The binder covered a patch of the ascorbate-specific PTS system EIIA component from Vagococcus, where a helix with exposed nonpolar side chains lay beside loops bearing tyrosine, histidine and arginine. The binder itself was a helical minibinder of 84 residues. All structures and outcomes described here came from computer predictions, with nothing measured in the laboratory.

Target sequence, possibly one domain of the protein: MLKDKLKDNNIIMNGVVNSWEDSITMVSQPLLEEEVIVPNYVDAMINSVKEHGPYIVIGKHLALAHARPEDGANNLGISVLKLANPIEFGNEEMDPVKLVFCLAATDSYSHLNIMKELVSLINDETRLEKLAATDSKEDFKKILFEENLNN

Starting binder sequence: MKFKEIKKKFMKKLRKNLRENKDKAKTDEEIEELFDEVIIESLDELKEEEGIKMDPSTLIINSYPLLLGKGIKKGYEEIIKEED

Here is the predicted structure of the unmutated complex.
Amino acid sequence: MLKDKLKDNNIIMNGVVNSWEDSITMVSQPLLEEEVIVPNYVDAMINSVKEHGPYIVIGKHLALAHARPEDGANNLGISVLKLANPIEFGNEEMDPVKLVFCLAATDSYSHLNIMKELVSLINDETRLEKLAATDSKEDFKKILFEENLNN
Amino acid sequence: MKFKEIKKKFMKKLRKNLRENKDKAKTDEEIEELFDEVIIESLDELKEEEGIKMDPSTLIINSYPLLLGKGIKKGYEEIIKEED
Repeated sequence: MLKDKLKDNNIIMNGVVNSWEDSITMVSQPLLEEEVIVPNYVDAMINSVKEHGPYIVIGKHLALAHARPEDGANNLGISVLKLANPIEFGNEEMDPVKLVFCLAATDSYSHLNIMKELVSLINDETRLEKLAATDSKEDFKKILFEENLNN
Repeated sequence: MKFKEIKKKFMKKLRKNLRENKDKAKTDEEIEELFDEVIIESLDELKEEEGIKMDPSTLIINSYPLLLGKGIKKGYEEIIKEED
């Protein structure tokens, strides 16, 4: 469940970066601090995009950074970065990116439910626009978890 | 290998495995459970048969709208009817 894994420390509001590589590094920091991933995992995510193209841009203005468990995932974890300034990943249809998620999983089975929740989010363009527009972590959480907003 | 080619190879395996199991699931819940299992099987085949080393998360995320977007039974039927 996103709600169970995406706690306050895993949400970075209004991060400032100069490149898509820096955005992956920044969104990874909560997971590195929690030892959910090791430094090699960050390198693996960046290198996979260089090798295969910007496939991690998976929705309008949204990227999901991920690598293989064997690249250095110790646990199931997720983090999110709301960018202060949109950044180009190189996906002409869905750039610029405003939200970057980072996902770590230890096997293919246990994270399918989180993937299905992300699919629901990706198909909700209105919610994505609201997430990108909010400055408050509390409002970000309410929008993300389908809670009623105060005004 | 670029993601577009990887996705084509994956989808071919996914359709094949869904077709081979088409009569095993009748309800929406059963079809979704079968889809989960077949995705995992198809990802394992992609890794074993094609030597692909990328994490499959984007392939997984791209697959579920195909099933869920038009209603589970209709989505399933359209996936298995599609050629290559």

At the start, the binder's third helix lay against the target's Leu112, Met115 and Val119. The loop leading into that helix met the target's His52, Tyr55 and the stretch from His66 to Arg68, while the binder's second helix offered Glu32 and Asp36 to the target's Lys116. Each variant was made from the working design, the best so far, and compared with it. Every swap refers to a binder position.

## Variant 1: D55K

D55K was predicted to destabilize the complex severely. The binder's Asp55 had hydrogen-bonded to the target's His66 and rested against Ala67 and Arg68. The lysine variant could not be placed reliably, so its contacts were unknown, but a positive charge beside the target's arginine was a plausible cause. The starting sequence remained the working design.

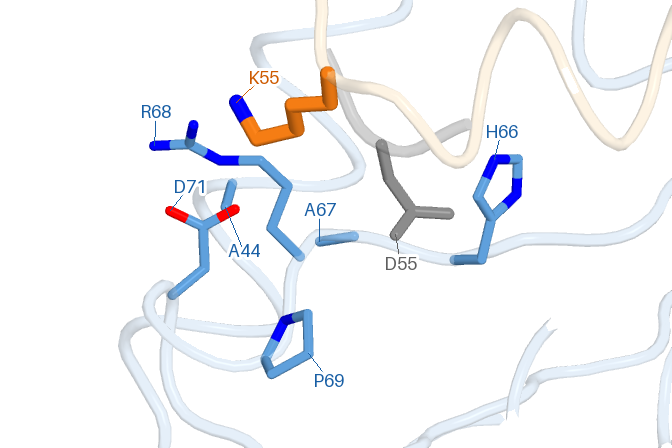
D55K near the target's His66, Ala67 and Arg68, with the old side chain in gray, the new one in orange and target residues in blue. Only one of the repeated predictions is pictured each time, with dashes for its possible hydrogen bonds; the text goes by what most predictions agree on, which may be fewer bonds.

## Variant 2: F3L/I6D/I61M

With F3L/I6D/I61M, computed binding went down. The binder's Phe3 had lain against the target's Tyr55 and shared a backbone hydrogen bond with His52, which Ile6 only grazed. The binder's Ile61 had covered the target's Met115 and Val119. No dependable arrangement emerged for the variant, and the loss could not be assigned to any one swap. All were dropped.

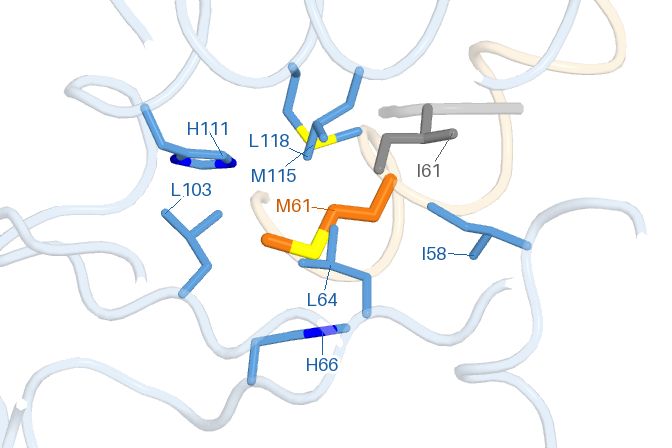
I61M among the target's Ile58, Leu64, Met115 and Leu118.

## Variant 3: F3M/E32Q/I60Q

F3M/E32Q/I60Q reduced predicted binding. It removed the aromatic ring that met the target's Tyr55, neutralized an acid paired with Lys116, and put a polar amide where the binder's Ile60 had touched Leu112 and Met115. Any of these might have mattered, but the modelled complex was too uncertain to say. None was kept.

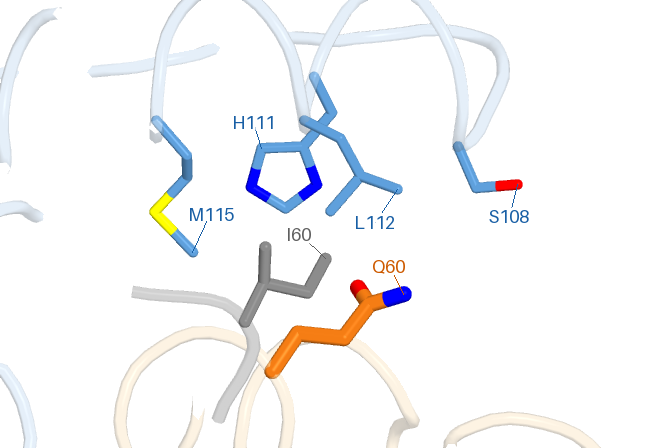
I60Q beside the target's His111, Leu112 and Met115.

## Variant 4: L43W

L43W was predicted to stabilize the complex. Neither leucine nor tryptophan at this position in the binder's second helix made lasting contact with the target. Elsewhere, the binder's Lys47 lost its salt bridge to the target's Glu70, and Asp55 lost its hydrogen bond to His66. The contacts therefore did not explain the gain, although the larger ring may have altered the binder's own packing. Trp43 entered the working design.

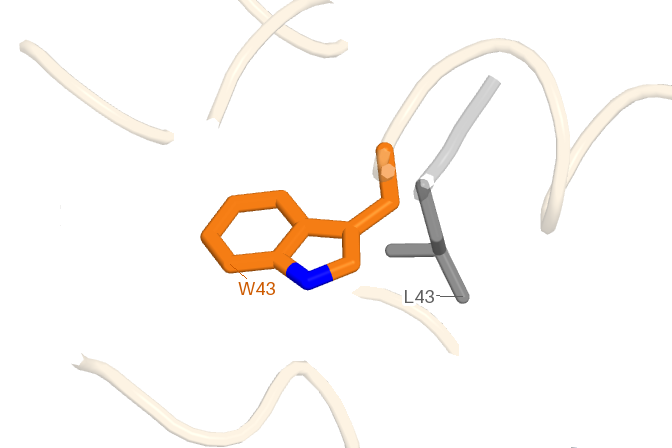
L43W, with no target residue near enough to be drawn.

## Variant 5: D55Y/S57M/Y64E

Computed binding fell steeply with D55Y/S57M/Y64E. The binder's Asp55 and Ser57 had both sat against the target's His66, and Tyr64 against Lys116. The variant gave no trustworthy placement. Larger side chains may have crowded the histidine, or the lost charge or aromatic ring may have been missed, but these possibilities could not be separated. The swaps were discarded.

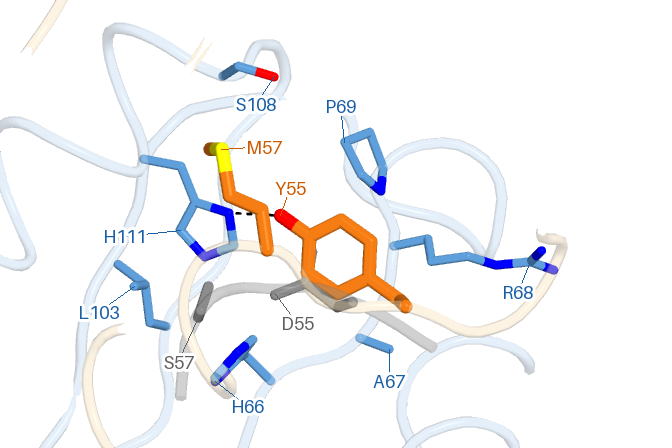
D55Y and S57M near the target's His66, Ala67, Arg68 and His111.

## Variant 6: M54L

M54L left predicted binding essentially unchanged. In the binder's loop, leucine leaned on the target's His52 and Tyr55 just as methionine had. Both are nonpolar and similar in size, so either apparently could cover these rings. The working design retained methionine.

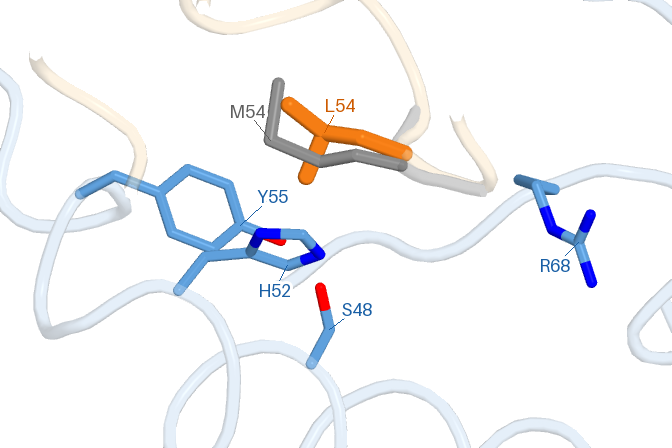
M54L alongside the target's His52, Tyr55 and Arg68.

## Variant 7: L68S

L68S made no appreciable difference to computed binding. Neither residue at this position in the binder's third helix engaged the target consistently. The salt bridge from the binder's Glu32 to the target's Lys116 disappeared, suggesting that this pairing contributed little. The swap was not adopted.

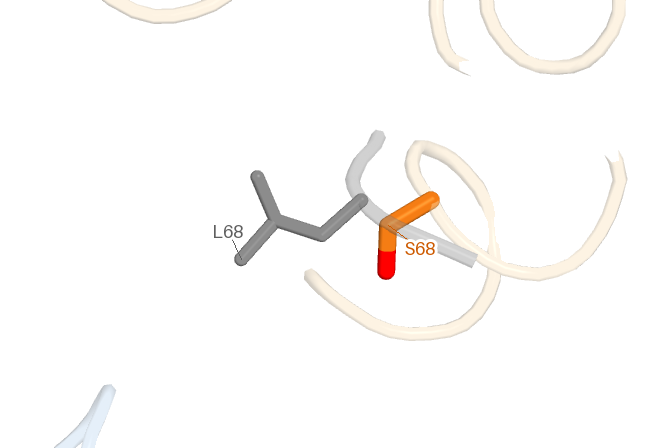
L68S, with no target residue within drawing range.

## Variant 8: P65L

P65L was predicted to boost binding. The binder's Pro65 had touched the target's Val119, and leucine kept that contact while also reaching Ile122. The longer side chain probably buried more of this nonpolar surface. Leucine also supplies the backbone NH that proline lacks, which may have steadied the third helix. Leu65 joined Trp43 in the working design.

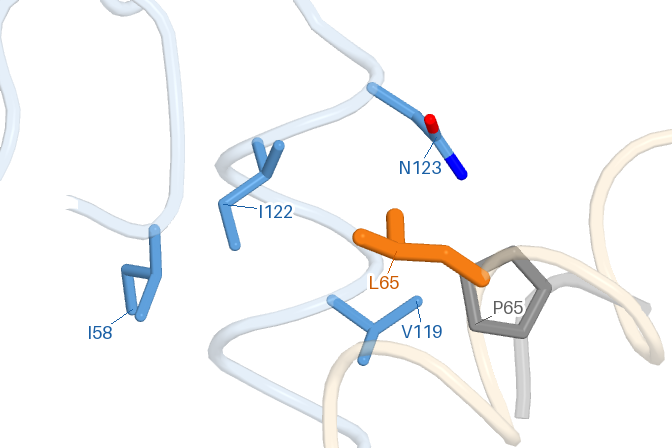
P65L facing the target's Val119, Ile122 and Asn123.

## Variant 9: M54L/P56G/L68S

Predicted binding improved with M54L/P56G/L68S. The binder's Leu54 preserved the contacts with the target's His52 and Tyr55, while Gly56 gave up proline's contact with Ser108. Ser68 hydrogen-bonded to the target's Asn123, where leucine had merely brushed Val119. The binder's Thr58 also gained a hydrogen bond to the target's His66, Tyr64 reached Leu112, and the binder's first few residues rearranged around His52.

M54L and L68S had each been neutral alone, but that was before Leu65 was present, and P56G was never tested by itself. Glycine may have let the helix settle differently, or the swaps may have cooperated. All three were carried forward.

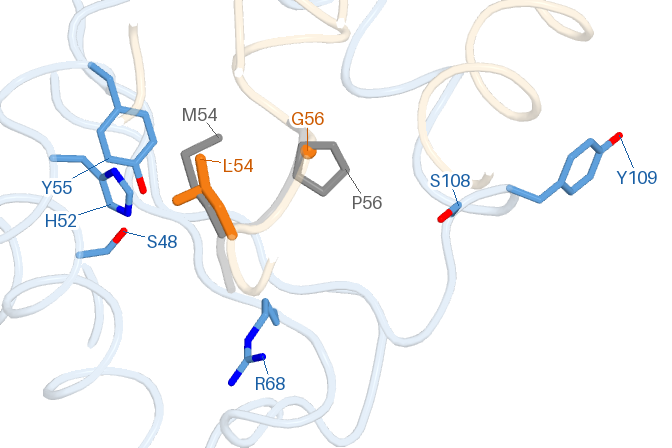
M54L and P56G with the target's His52, Tyr55, Ser108 and Tyr109.

## Variant 10: T58S

With T58S, computed binding held about level. Serine kept the binder's hydrogen bonding to the target's His66 and its contact with Tyr55, and added bonds involving the backbone. Lacking threonine's methyl group, it no longer touched the target's Ile58. The polar gains may have offset the lost packing. Thr58 stayed in the working design.

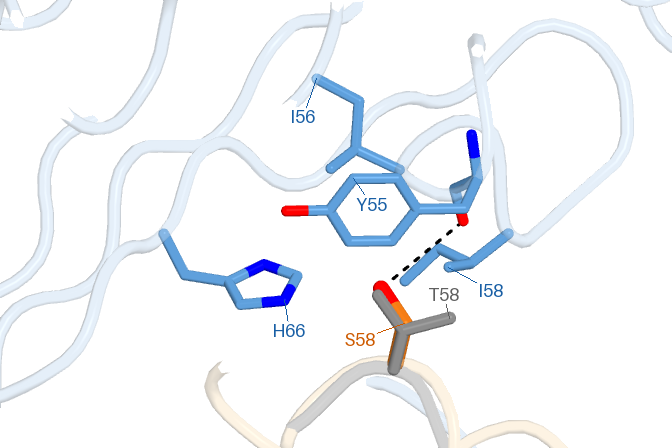
T58S next to the target's Tyr55, Ile56, Ile58 and His66.

## Variant 11: L54H

L54H was computed to be strongly unfavorable. Histidine still touched the target's His52 and Tyr55, while the binder's Thr58 lost contact with the target's Ile58 and Ile40 gained one with Tyr109. These modest shifts hardly explained so large a drop. Since methionine and leucine had been interchangeable, the site probably preferred a flexible nonpolar side chain to a rigid polar ring. Leu54 was retained.

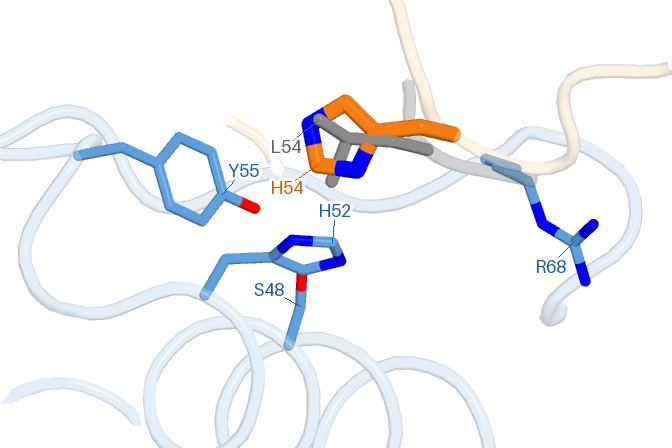
L54H near the target's Ser48, His52, Tyr55 and Arg68.

## Variant 12: M1L/F3M/I61V

M1L/F3M/I61V was predicted to diminish binding. The binder's first residue lost its marginal contact with the target's His52. Met3 still lay against His52 and Tyr55 but lacked the backbone hydrogen bond made by Phe3. The shorter Val61 kept the target's Ile58 and Met115 but no longer reached Val119, and the binder's Thr58 traded its hydrogen bond to His66 for simple packing. The cost could have been spread over these changes, and the variant was set aside.

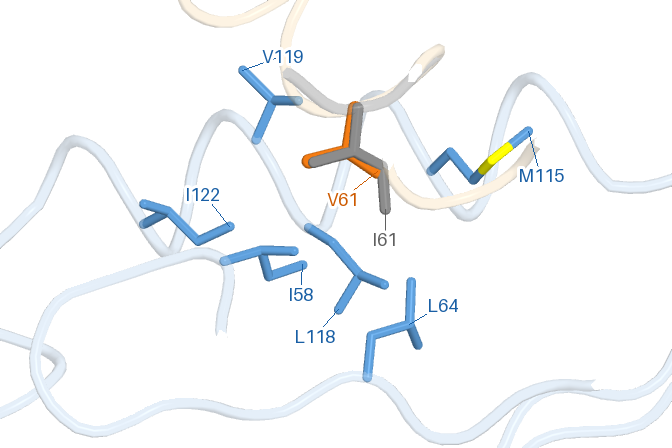
I61V amid the target's Ile58, Met115, Val119 and Ile122.

## Variant 13: D36K

Computed binding went down with D36K. Lysine still touched the target's Leu112, but the salt bridge to Lys116 was gone, and like charges now presumably repelled each other. The binder also shifted, gaining contacts with the target's Tyr109 while Phe3 let go of His52 and Tyr64 of Leu112. The working design kept Asp36.

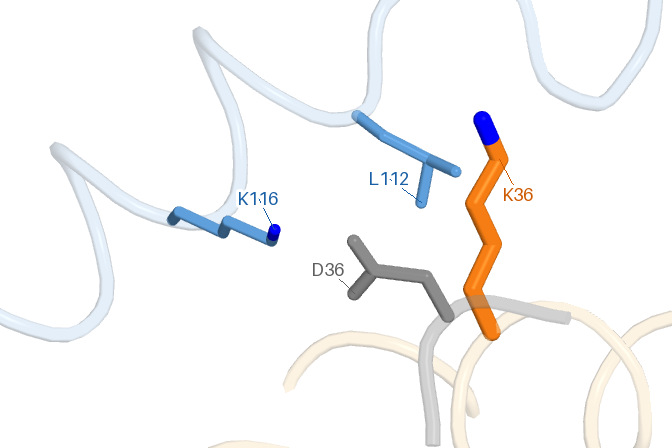
D36K beside the target's Leu112 and Lys116.

## Variant 14: K9L

Predicted binding was about the same after K9L. This position in the binder's first helix had no persistent contact with the target as either lysine or leucine, so the added nonpolar surface apparently found no partner. The swap was left out.

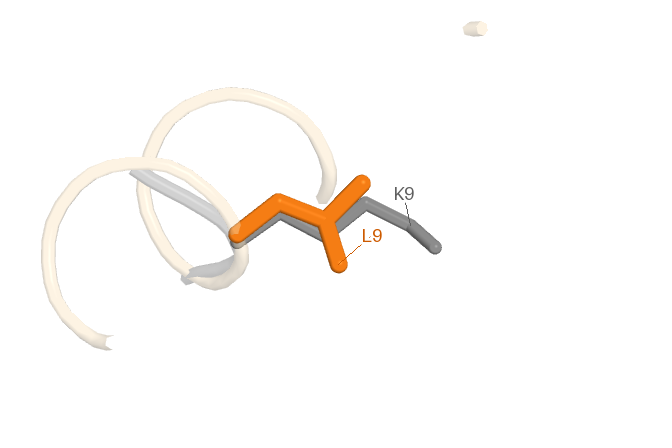
K9L, too far from the target for any of its residues to appear.

## Variant 15: Y64M

Y64M was computed to be roughly neutral. Methionine lay across the target's Leu112, Lys116 and Val119, as the binder's tyrosine had. This suggested that the position mainly needed enough nonpolar bulk to span them, with little dependence on the ring or hydroxyl. Tyr64 remained in place.

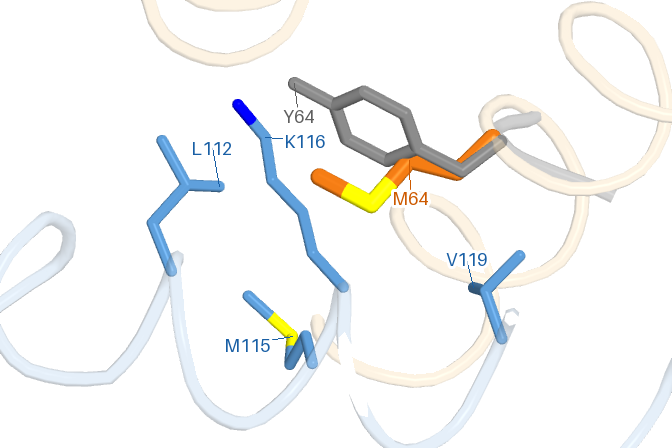
Y64M across the target's Leu112, Met115, Lys116 and Val119.

## Variant 16: D55R

D55R sharply reduced predicted binding. Arginine kept aspartate's contacts with the target's His66, Ala67 and Arg68, reached Pro69, and hydrogen-bonded to His111 and the backbones of Ala67 and Asp107. Meanwhile, the binder's Ser57 and Thr58 lost their hydrogen bonds to the target's His111 and His66, respectively.

As with lysine, a long, positive side chain seemed ill suited to the neighborhood of the target's Arg68. A residue could thus gain contacts while the complex as a whole was predicted to weaken. Asp55 was kept.

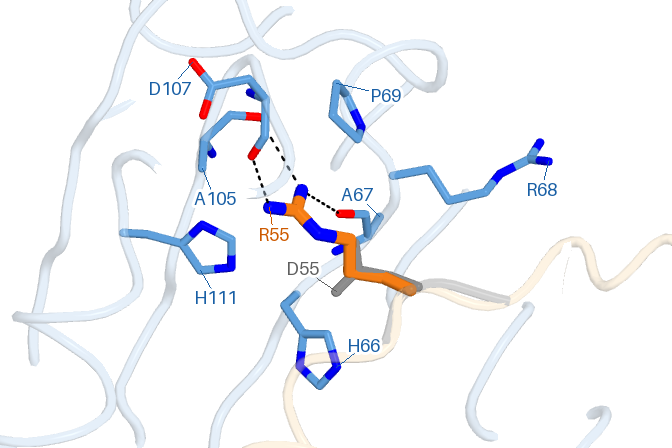
D55R among the target's His66, Ala67, Arg68, Asp107 and His111.

## Variant 17: E32L/K53A/I60K

E32L/K53A/I60K scarcely moved computed binding. Leu32 gave up the salt bridge to the target's Lys116, again suggesting that it was dispensable. Ala53 preserved the hydrogen bond to the target's Arg68, which used the binder's backbone. Lys60 touched the target's Met115 as isoleucine had, probably through its hydrocarbon stem.

The binder's Ser57, Ile61 and Tyr64 also lost contacts with the target's His111, Val119 and Leu112, respectively, without a net penalty. Opposing effects could have cancelled, and the working design stayed as it was.

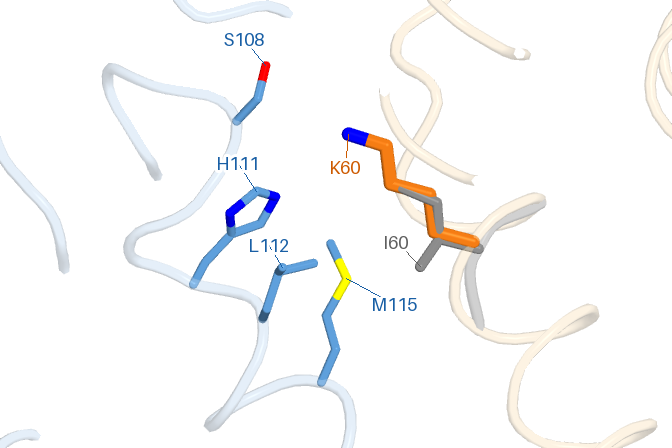
I60K near the target's Ser108, His111, Leu112 and Met115.

## Variant 18: I6Q/S57F/S68A

I6Q/S57F/S68A was predicted to destabilize the complex greatly. Gln6 lost isoleucine's faint contact with the target's His52, and Ala68 could not hydrogen-bond to Asn123. Phe57 exchanged serine's bond to the target's His111 for packing against Leu103, Ala105, Ser108 and Met115, while still touching His66.

The binder's Phe3 also parted from the target's His52, and Thr58 from Ile58. The bulky ring may have wedged the partners apart, though the other swaps could have contributed. None was carried forward.

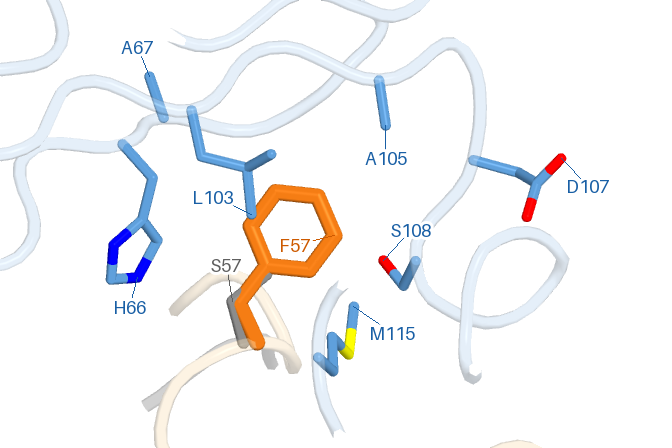
S57F surrounded by the target's His66, Leu103, Ala105, Ser108 and Met115.

## The final design and what the target wants

The best design overall was variant 9, which carried L43W/M54L/P56G/P65L/L68S relative to the start. Its predicted binding was far better than the starting binder's, and its interface was modelled with confidence.

Final binder sequence: MKFKEIKKKFMKKLRKNLRENKDKAKTDEEIEELFDEVIIESWDELKEEEGIKLDGSTLIINSYLLLSGKGIKKGYEEIIKEED

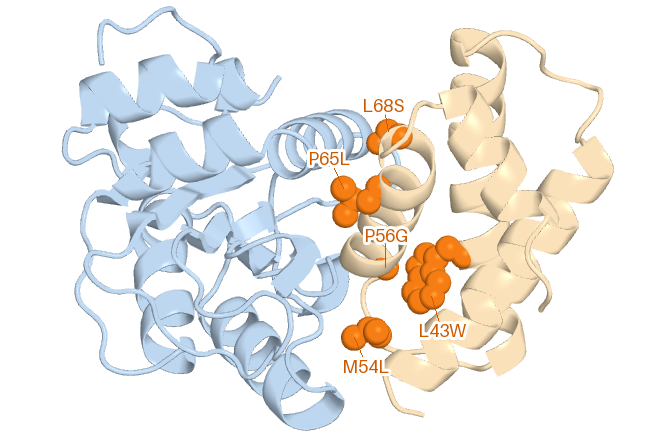
The whole final complex, with the target in pale blue, the binder in pale orange and side chains that differ from the start as orange spheres.

The predictions favored nonpolar side chains along the binder's third helix, with Ile61, Tyr64 and Leu65 together covering the target's Ile58, Leu112, Met115, Val119 and Ile122. Leucine outperformed proline at position 65, and methionine served as well as tyrosine at 64. Against the target's His52 and Tyr55, binder position 54 suited leucine or methionine. The binder's Phe3 shared that surface, though it was never replaced on its own.

Around the target's His66 and Arg68, the predictions favored small polar residues: aspartate at binder position 55, threonine or serine at 58 and, more tentatively, serine at 57. An acid at position 36 suited the target's Lys116, whereas the one at 32 appeared optional. Trp43 helped without a steady target contact, and Gly56 and Ser68, the latter bonded to the target's Asn123, improved predicted binding only as part of a combination.

The clearest things to avoid, according to the predictions, were positive charge at binder positions 55 and 36 and histidine at 54. Bulky residues at 57 were also suspect, although they were only tried alongside other swaps.